Q: The target is a DUF3263 domain-containing protein from Microbacterium.

Target sequence: MPLDERSRALLDFESRWTGHTARKEEAVRSELSLTPARYYQVLGRLIETADALAYDPVLVHRLRRVRDSRRRGRAAGVGNRSGAALSGTAGLPGAAG

Starting minibinder: SNEFREKLLELMYQVAYSENEEIREIMLDHLMNMPDDINLEELWEVMVDEVAEKYPEKKEKFEKLKEELKKEAQ

In silico complex, binder last:
């Protein structure tokens, strides 16, 4: 089944605006009426679909590799952050002292 | 500032590990899939909205936690 217009627009936008820059953030807000965080949420879901892979396989494979790399790097730190998050409770507003 | 950003990131992890497994997985998935320099307040809103799809009662609680942190940073 073909991608809907919104999904094609997101993939085409990502092709024009590789990486994450302040200019891309401005374009996401003005052209797509999304916050960058919302944009990446929707894009992240989209690139997992077979329809997106069929539409632009080079882009989708590249984006999946970027996600996999981030997940590996952040997963190594997340286990330690459980302890840091508990320590960070003492640093919450109103808990200083 | 970098200080508010770091405290908000710490709050995100603290909340994720305080909640049930499903909420934790939602929040951690977002954290692992965003660019390093994403605006964390906007990320918080995305996380909270997704959690609220299944746990609507959590929306007010999580929004208050972020707002309290923001007021303390001002």
């Amino acid at each position: 089944m073909p991608l809907d217009e919104r999904s094609r627009a997101l993939l085409d936008f990502e092709s024009r605006w590789t990486g994450h820059t302040a200019r891309k953030e401005e374009a996401v807000r003005s052209e797509l009426s999304l916050t960058p965080a919302r944009y990446y949420q929707v894009l992240g879901r989209l690139i997992e679909t077979a329809d997106a892979l069929a539409y632009d396989p080079v882009l989708v494979h590249r984006l999946r590799r970027v996600r996999d790399s981030r997940r590996r790097g952040r997963a190594a730190g997340v286990g330690n952050r459980s302890g840091a998050a508990l320590s960070g409770t003492a640093g919450l507003p109103g808990a200083a002292g | 500032s970098n200080e508010f950003r770091e405290k908000l990131l710490e709050l995100m992890y603290q909340v994720a590990y305080s909640e049930n497994e499903e909420i934790r997985e939602i929040m951690l998935d977002h954290l692992m899939n965003m660019p390093d320099d994403i605006n964390l307040e906007e990320l918080w809103e995305v996380m909270v909205d997704e959690v609220a799809e299944k746990y609507p009662e959590k929306k007010e609680k999580f929004e208050k936690l972020k707002e309290e942190l923001k007021k303390e940073a001002q």

All structures, and every verdict on whether a mutation strengthens, weakens or preserves binding, are computed rather than measured.

What happens when the binder takes Tyr17Gln, Pro35Asp, Glu45Gln and Val46Asp?

A: This candidate is predicted to bind far more weakly. In the parent sequence, loop residue Pro35 rests against target His20 and Tyr40, and Val46 in helix 3 against target Ala37, Arg38 and Gln41. The binder's Tyr17 and Glu45 make only marginal contact. The candidate cannot be placed reliably, but charged aspartates probably substitute poorly for those two nonpolar side chains.

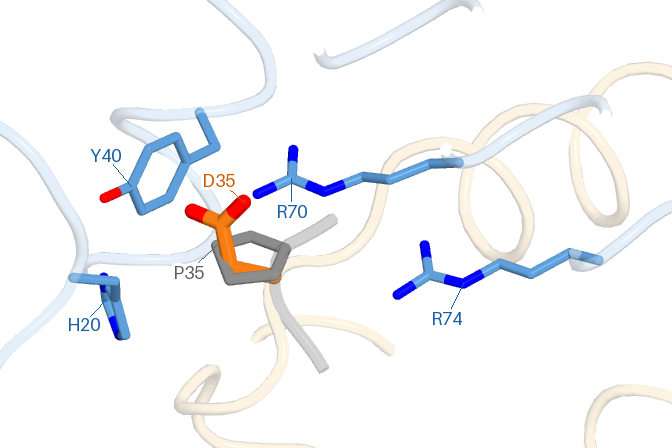
Pro35Asp overlaid on the parent pose, with the old side chain gray, the new one orange, and target residues including His20 and Tyr40 blue. Each close-up shows one of several predicted models, with close polar atoms joined by dashes; some don't hold up in repeat predictions, and the text doesn't count them.

Q: What about Gln14Glu, Leu28Ile, Met34Ser and Asp49Glu?

A: They are predicted to destabilize the complex greatly, leaving no dependable pose. The binder's loop loses Met34, which lies against target Ala37 and Tyr40, and the acid at 49, paired with target Arg38, grows longer. These contacts do not reveal which mutation is responsible.

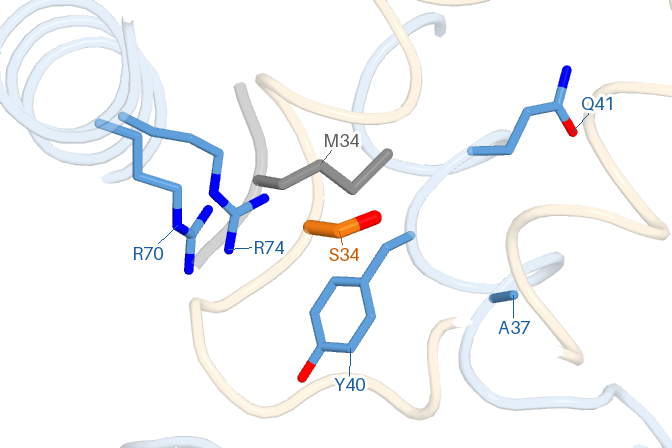
Met34Ser with target Ala37, Tyr40 and Gln41.

Q: And Tyr17Ile, Pro35Glu, Val46Ala and Asp49Tyr?

A: Much weaker binding is predicted. The binder gives up the Pro35 ring, part of Val46's packing surface, and the charge that pairs Asp49 with target Arg38. Any of these could matter, and the new contacts are uncertain.

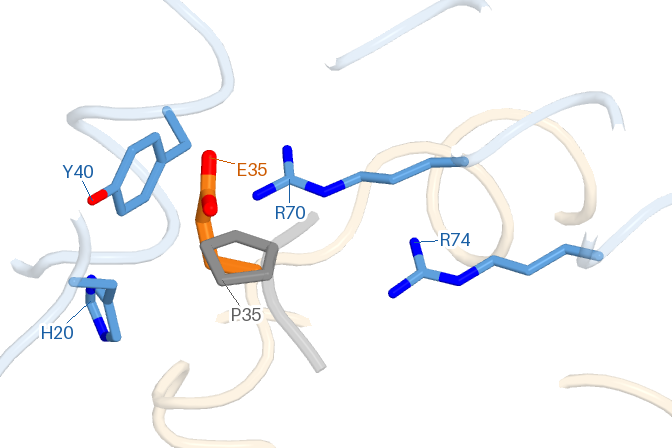
Pro35Glu overlaid on the parent pose, near target His20 and Tyr40.

Q: How do Gln14Glu, Ser18Glu, Met34Leu and Met47Gln fare?

A: They are predicted to destabilize the complex severely, and no clear pose emerges. Branched leucine might fit target Ala37 and Tyr40 less well than flexible methionine. The binder's Ser18 and Met47 have no lasting target contact, so any effect there may be indirect.

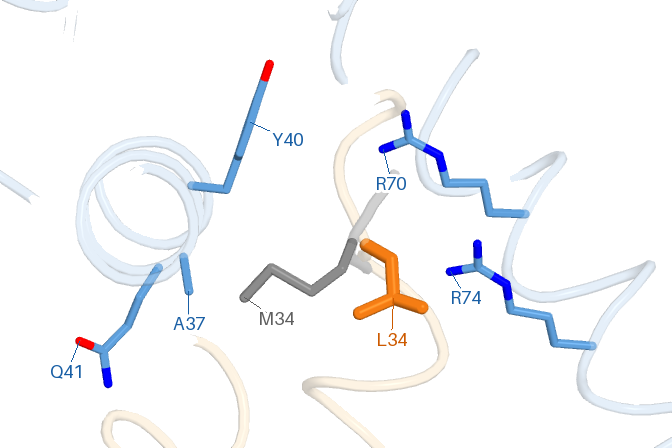
Met34Leu overlaid on the parent pose, near target Ala37 and Tyr40.

Q: What do His30Asn, Met32Gln, Met34Ser and Glu72Arg do?

A: This candidate is predicted to bind more tightly and becomes the parent sequence. In helix 2, Gln32 lies against target Arg70 and Arg74 and hydrogen-bonds to the latter, where methionine had packing and a backbone bond. The binder's Asn30 and Ser34 touch the target more lightly than their predecessors, and position 72 stays out of contact.

As the pose shifts, binder Glu25 and Asp29 gain salt bridges to target Arg74 and binder Leu28 settles against it, while binder Leu31 and Asn33 lose hydrogen bonds. Better pairing with that arginine may explain the gain, though no single mutation can be credited.

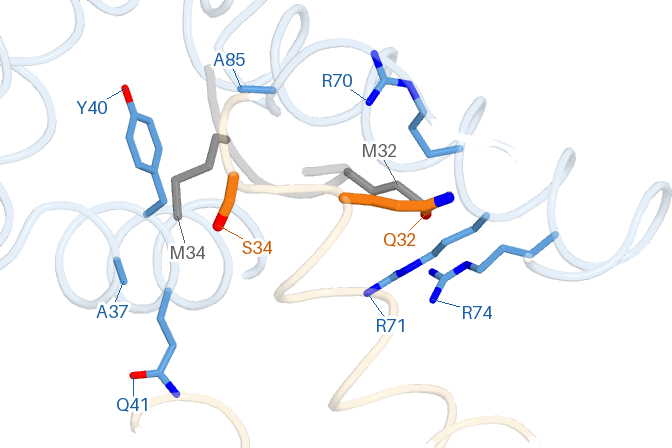
Met32Gln and Met34Ser with target Tyr40, Arg70 and Arg74.

Q: What follows from Tyr17Gln, Glu25Leu, Pro35Tyr and Glu53Met?

A: The complex is predicted to be far less stable, with no trustworthy pose. Uncharged side chains cannot keep the salt bridges from binder Glu25 to target Arg74 and from binder Glu53 to target Arg45. Tyrosine may also be too bulky for proline's place beside target His20 and Tyr40.

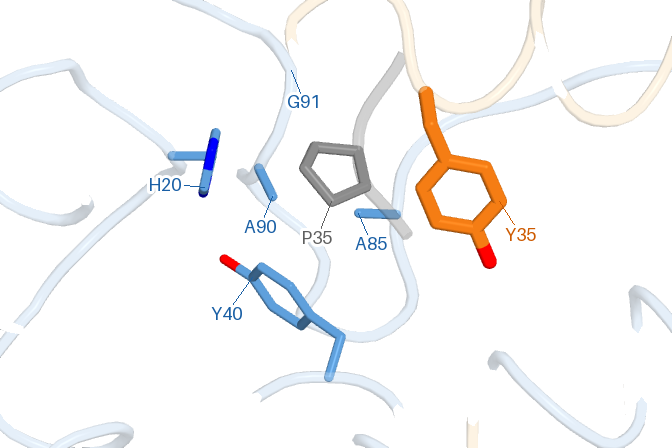
Pro35Tyr overlaid on the parent pose, near target His20 and Tyr40.

Q: How about Tyr17His, Gln32Asn, Leu43Phe and Glu50Asp?

A: The candidate is predicted to bind more weakly. Its His17 gains contact with target Val78, Phe43 remains marginal, and Asp50 keeps the bonds to target Gln41 and Arg45. However, the shorter Asn32 moves to target Arg71, and in the shifted pose target Arg74 loses contacts with binder positions 25, 28 and 32. Those losses may outweigh the new backbone bonds nearby.

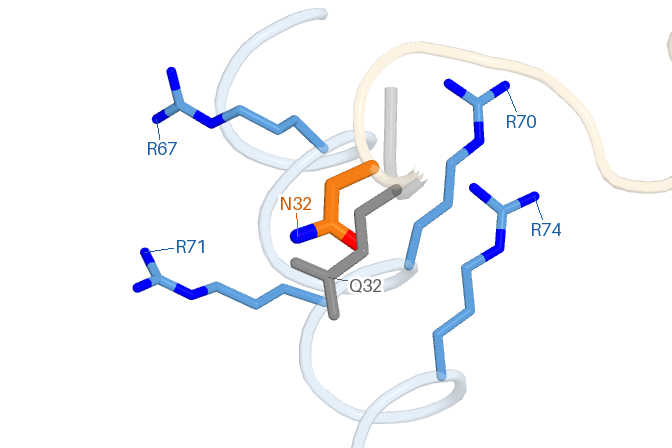
Gln32Asn near target Arg71 and Arg74, with the old binder overlaid on the new pose.

Q: And Tyr13Arg, Gln32Arg, Ile38Val and Val46Ser?

A: These are predicted to destabilize the complex sharply. The new pose is unresolved, but binder position 32 would bring positive charge near target Arg70 and Arg74. Smaller side chains at binder positions 38 and 46 probably also thin the packing around target Ala37.

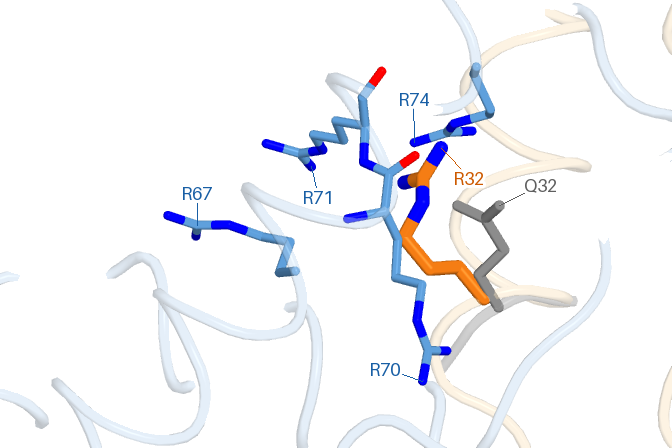
Gln32Arg overlaid on the parent pose, near target Arg70 and Arg74.

Q: What comes of Gln32Met, Ser34Met, Asp36Pro and Leu65Ala?

A: Predicted binding is essentially unchanged, so the parent sequence stays. The binder's Met32 still touches target Arg74 but lacks glutamine's hydrogen bond, while its Met34 regains packing with target Ala37 and Tyr40. These effects may cancel in the shifted pose. Neither Pro36 nor Ala65 of the binder makes steady contact.

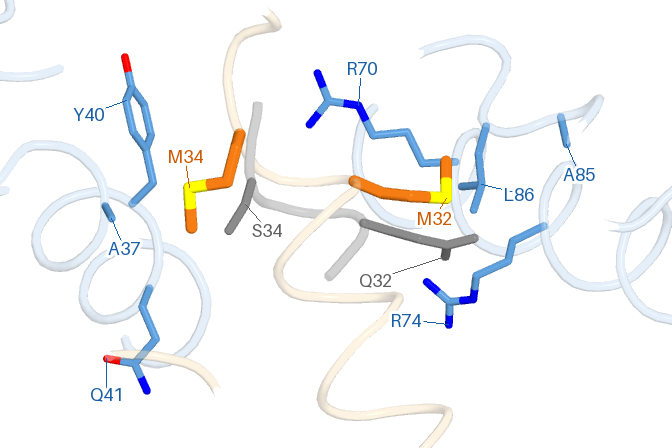
Gln32Met and Ser34Met with target Ala37, Tyr40 and Arg74.

Q: What about Asn33Asp, Glu42Asp, Asp49Pro and Glu50Met?

A: Binding is predicted to be far weaker, with no reliable placement. In the parent sequence, Asn33 meets target Leu86, and the helix 3 acids at 42, 49 and 50 pair with target Arg29, Arg38 and Arg45, respectively. This candidate shortens one acid and removes two. Proline, lacking a backbone amide hydrogen, may also disrupt the helix.

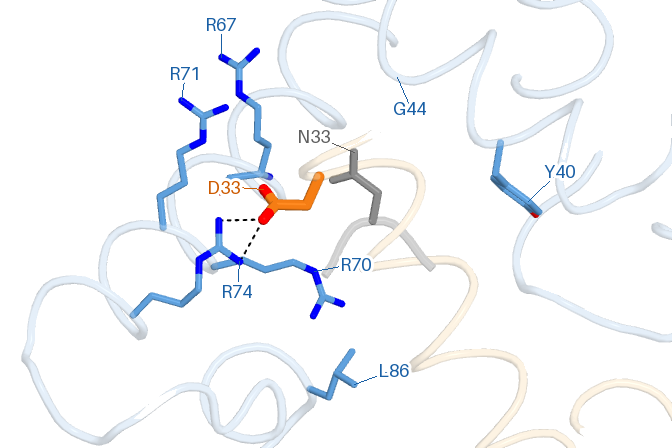
Asn33Asp with target Arg67, Arg70 and Leu86.

Q: How do Tyr13Glu, Glu25Asp, Glu42Ala and Glu50Tyr affect it?

A: They are predicted to destabilize the complex greatly. The binder's Tyr13 only grazes the target, but its Glu42 and Glu50 form salt bridges that alanine and tyrosine cannot. A shorter acid at 25 might also miss target Arg74, though the pose is too uncertain to tell.

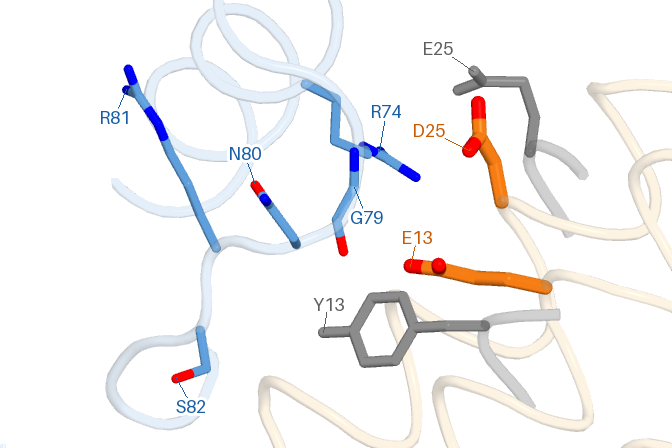
Tyr13Glu and Glu25Asp overlaid on the parent pose, near target Arg74 and Arg81.

Q: And Leu28Met, Asp29Tyr, Glu50Phe and Glu53Asp?

A: This candidate is predicted to bind much more weakly and has no settled pose. Aromatic rings replace binder Asp29, which pairs with target Arg71 and Arg74, and binder Glu50, which bonds to target Gln41 and Arg45. Lost charge pairing is plausible, although the milder mutations also alter partners of target Arg74 and Arg45.

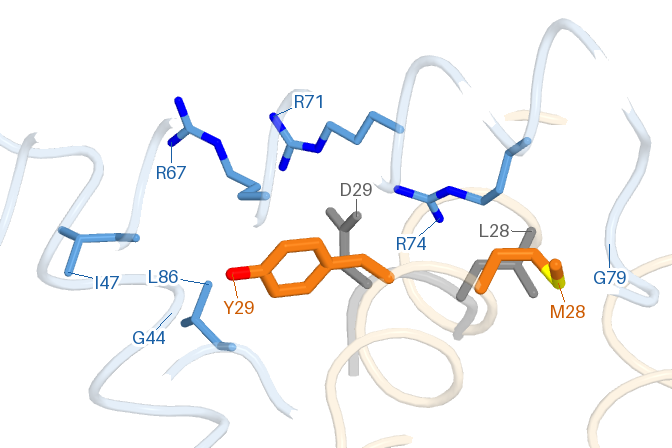
Asp29Tyr and Leu28Met overlaid on the parent pose, near target Arg71 and Arg74.

Q: What do Gln14Glu, Gln32Glu, Asp49Glu and Glu50Asp do?

A: They are predicted to stabilize the complex, and all four enter the parent sequence. The binder's Glu49 keeps the salt bridge to target Arg38, while its Asp50 now pairs with both target Arg38 and Arg45. Binder Glu32 leaves target Arg74 to lie against Arg70 and Arg71, with a backbone hydrogen bond to Arg70. Binder Glu14 makes no steady contact.

The shifted pose also gives binder Asn30 and Asn33 new hydrogen bonds to target Gln41. Both this network and the added negative charge, facing an arginine-rich surface, may contribute.

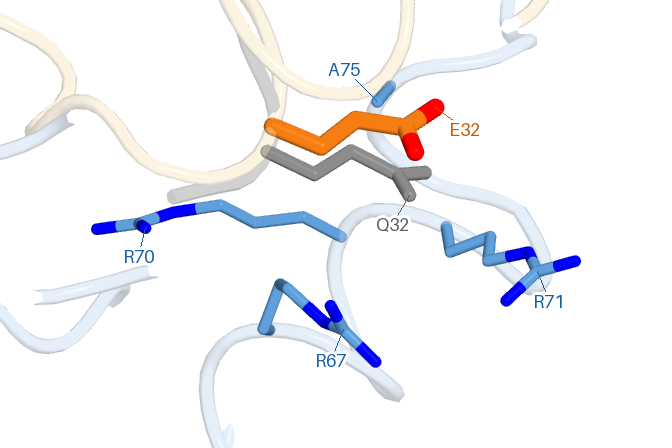
Gln32Glu near target Arg70 and Arg71, with the old binder overlaid on the new pose.

Q: What happens with Asn2Val, Glu6Val, Glu10Phe and Asn30Thr?

A: Far weaker binding is predicted. The binder's Thr30 still touches target Gln41 but lacks asparagine's hydrogen bonds, and binder Asn33 and Ser34 lose theirs to the same residue as the pose shifts. In helix 1, Phe10 loses glutamate's contact with target Val78, while positions 2 and 6 stay off the interface. The broken network is a likely cause.

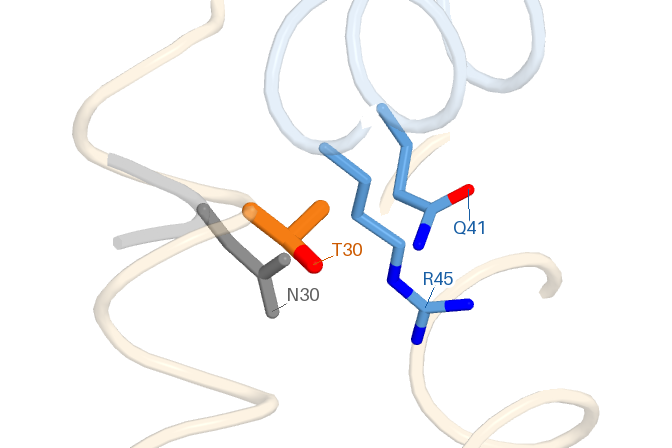
Asn30Thr with target Gln41 and Arg45.

Q: How about Glu6Met, Asn33Leu, Pro35Ala and Asp37Ile?

A: They are predicted to destabilize the complex severely. In a shifted pose, binder Leu33 finds target Tyr40, Leu43, Val66 and Arg67, and binder Ile37 covers target Pro36, Ala37 and Tyr40. Yet hydrogen bonds to target Gln41 disappear, and binder Ala35 loses proline's contacts with target His20 and Tyr40. The added hydrophobic packing apparently does not compensate.

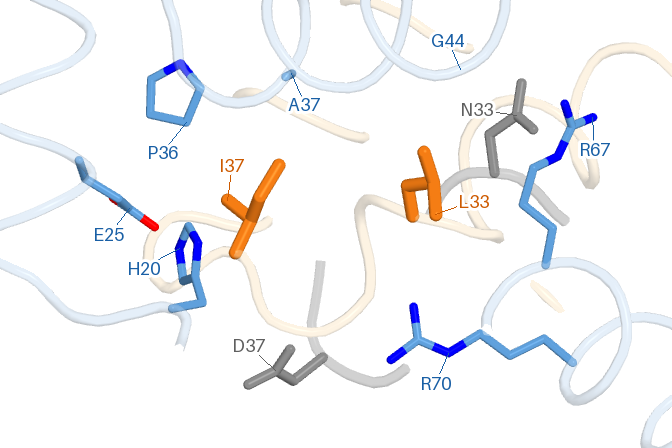
Asn33Leu and Asp37Ile with target Pro36, Ala37 and Arg67.

Q: And Asn30Gln, Glu32Tyr, Leu43Ser and Glu49Arg?

A: The candidate is predicted to bind far more weakly and cannot be positioned with confidence. Its Arg49 would face target Arg38 with like charge, and its Tyr32 removes an acid near target Arg70 and Arg71. The longer amide at 30 may also misalign the bonds to target Gln41.

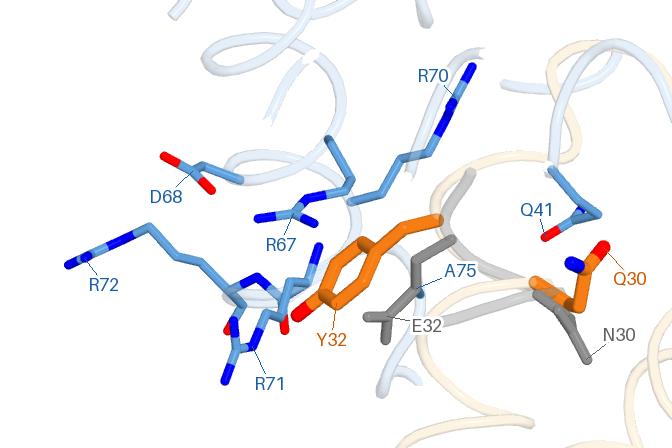
Glu32Tyr and Asn30Gln overlaid on the parent pose, near target Gln41, Arg70 and Arg71.

Q: What about Glu10Gln, Asp29Glu, Glu49Asp and Asp50Gly?

A: A much less stable complex is predicted. Binder Glu29 gains a salt bridge to target Arg67, and binder Asp49 keeps one to target Arg38. But glycine at 50 loses both salt bridges and may loosen helix 3. The pose shifts, binder Gln10 leaves target Val78, and binder positions 30, 33 and 34 lose hydrogen bonds to target Gln41.

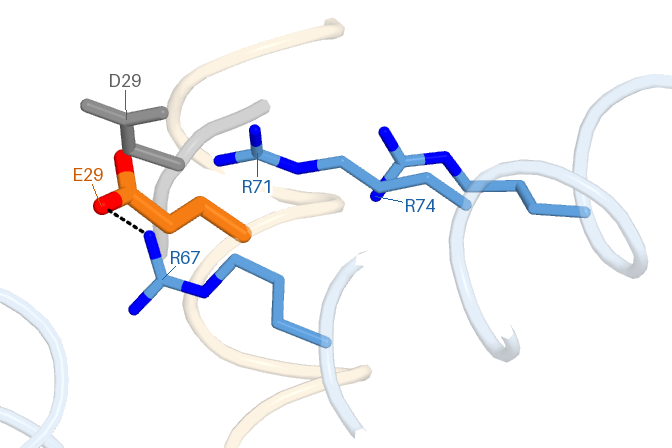
Asp29Glu with target Arg67, Arg71 and Arg74.

Q: Which design is best overall?

A: It carries Gln14Glu, His30Asn, Met32Glu (by way of glutamine), Met34Ser, Asp49Glu, Glu50Asp and Glu72Arg. It is predicted to bind far more tightly than the start, with a confidently modelled interface.

Its sequence: SNEFREKLLELMYEVAYSENEEIREIMLDNLENSPDDINLEELWEVMVEDVAEKYPEKKEKFEKLKEELKKRAQ

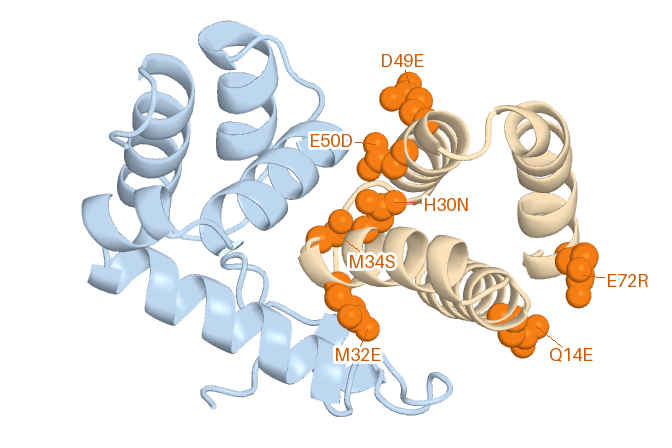
The final complex, with the target pale blue, the binder pale orange, and side chains that differ from the start as orange spheres.

Q: What does this target want from a binder?

A: The predictions favor three features, inferred from mutations made in groups. One is acidic side chains along helix 3: binder Glu42 for target Arg29, binder Glu49 for target Arg38, and binder Asp50 for target Arg38 and Arg45. Another is a compact polar cluster, with binder Asn30, Asn33 and Ser34 hydrogen-bonding to target Gln41, and binder Glu32 alongside target Arg70 and Arg71. The third is nonpolar packing, with binder Pro35 against target His20 and Tyr40, and binder Ile38 and Val46 around target Ala37.

They disfavor candidates that replace the binder's Pro35 or Val46, remove those helix 3 acids, place arginine opposite the target's arginines, or trade the hydrogen bonds at target Gln41 for hydrophobic contact.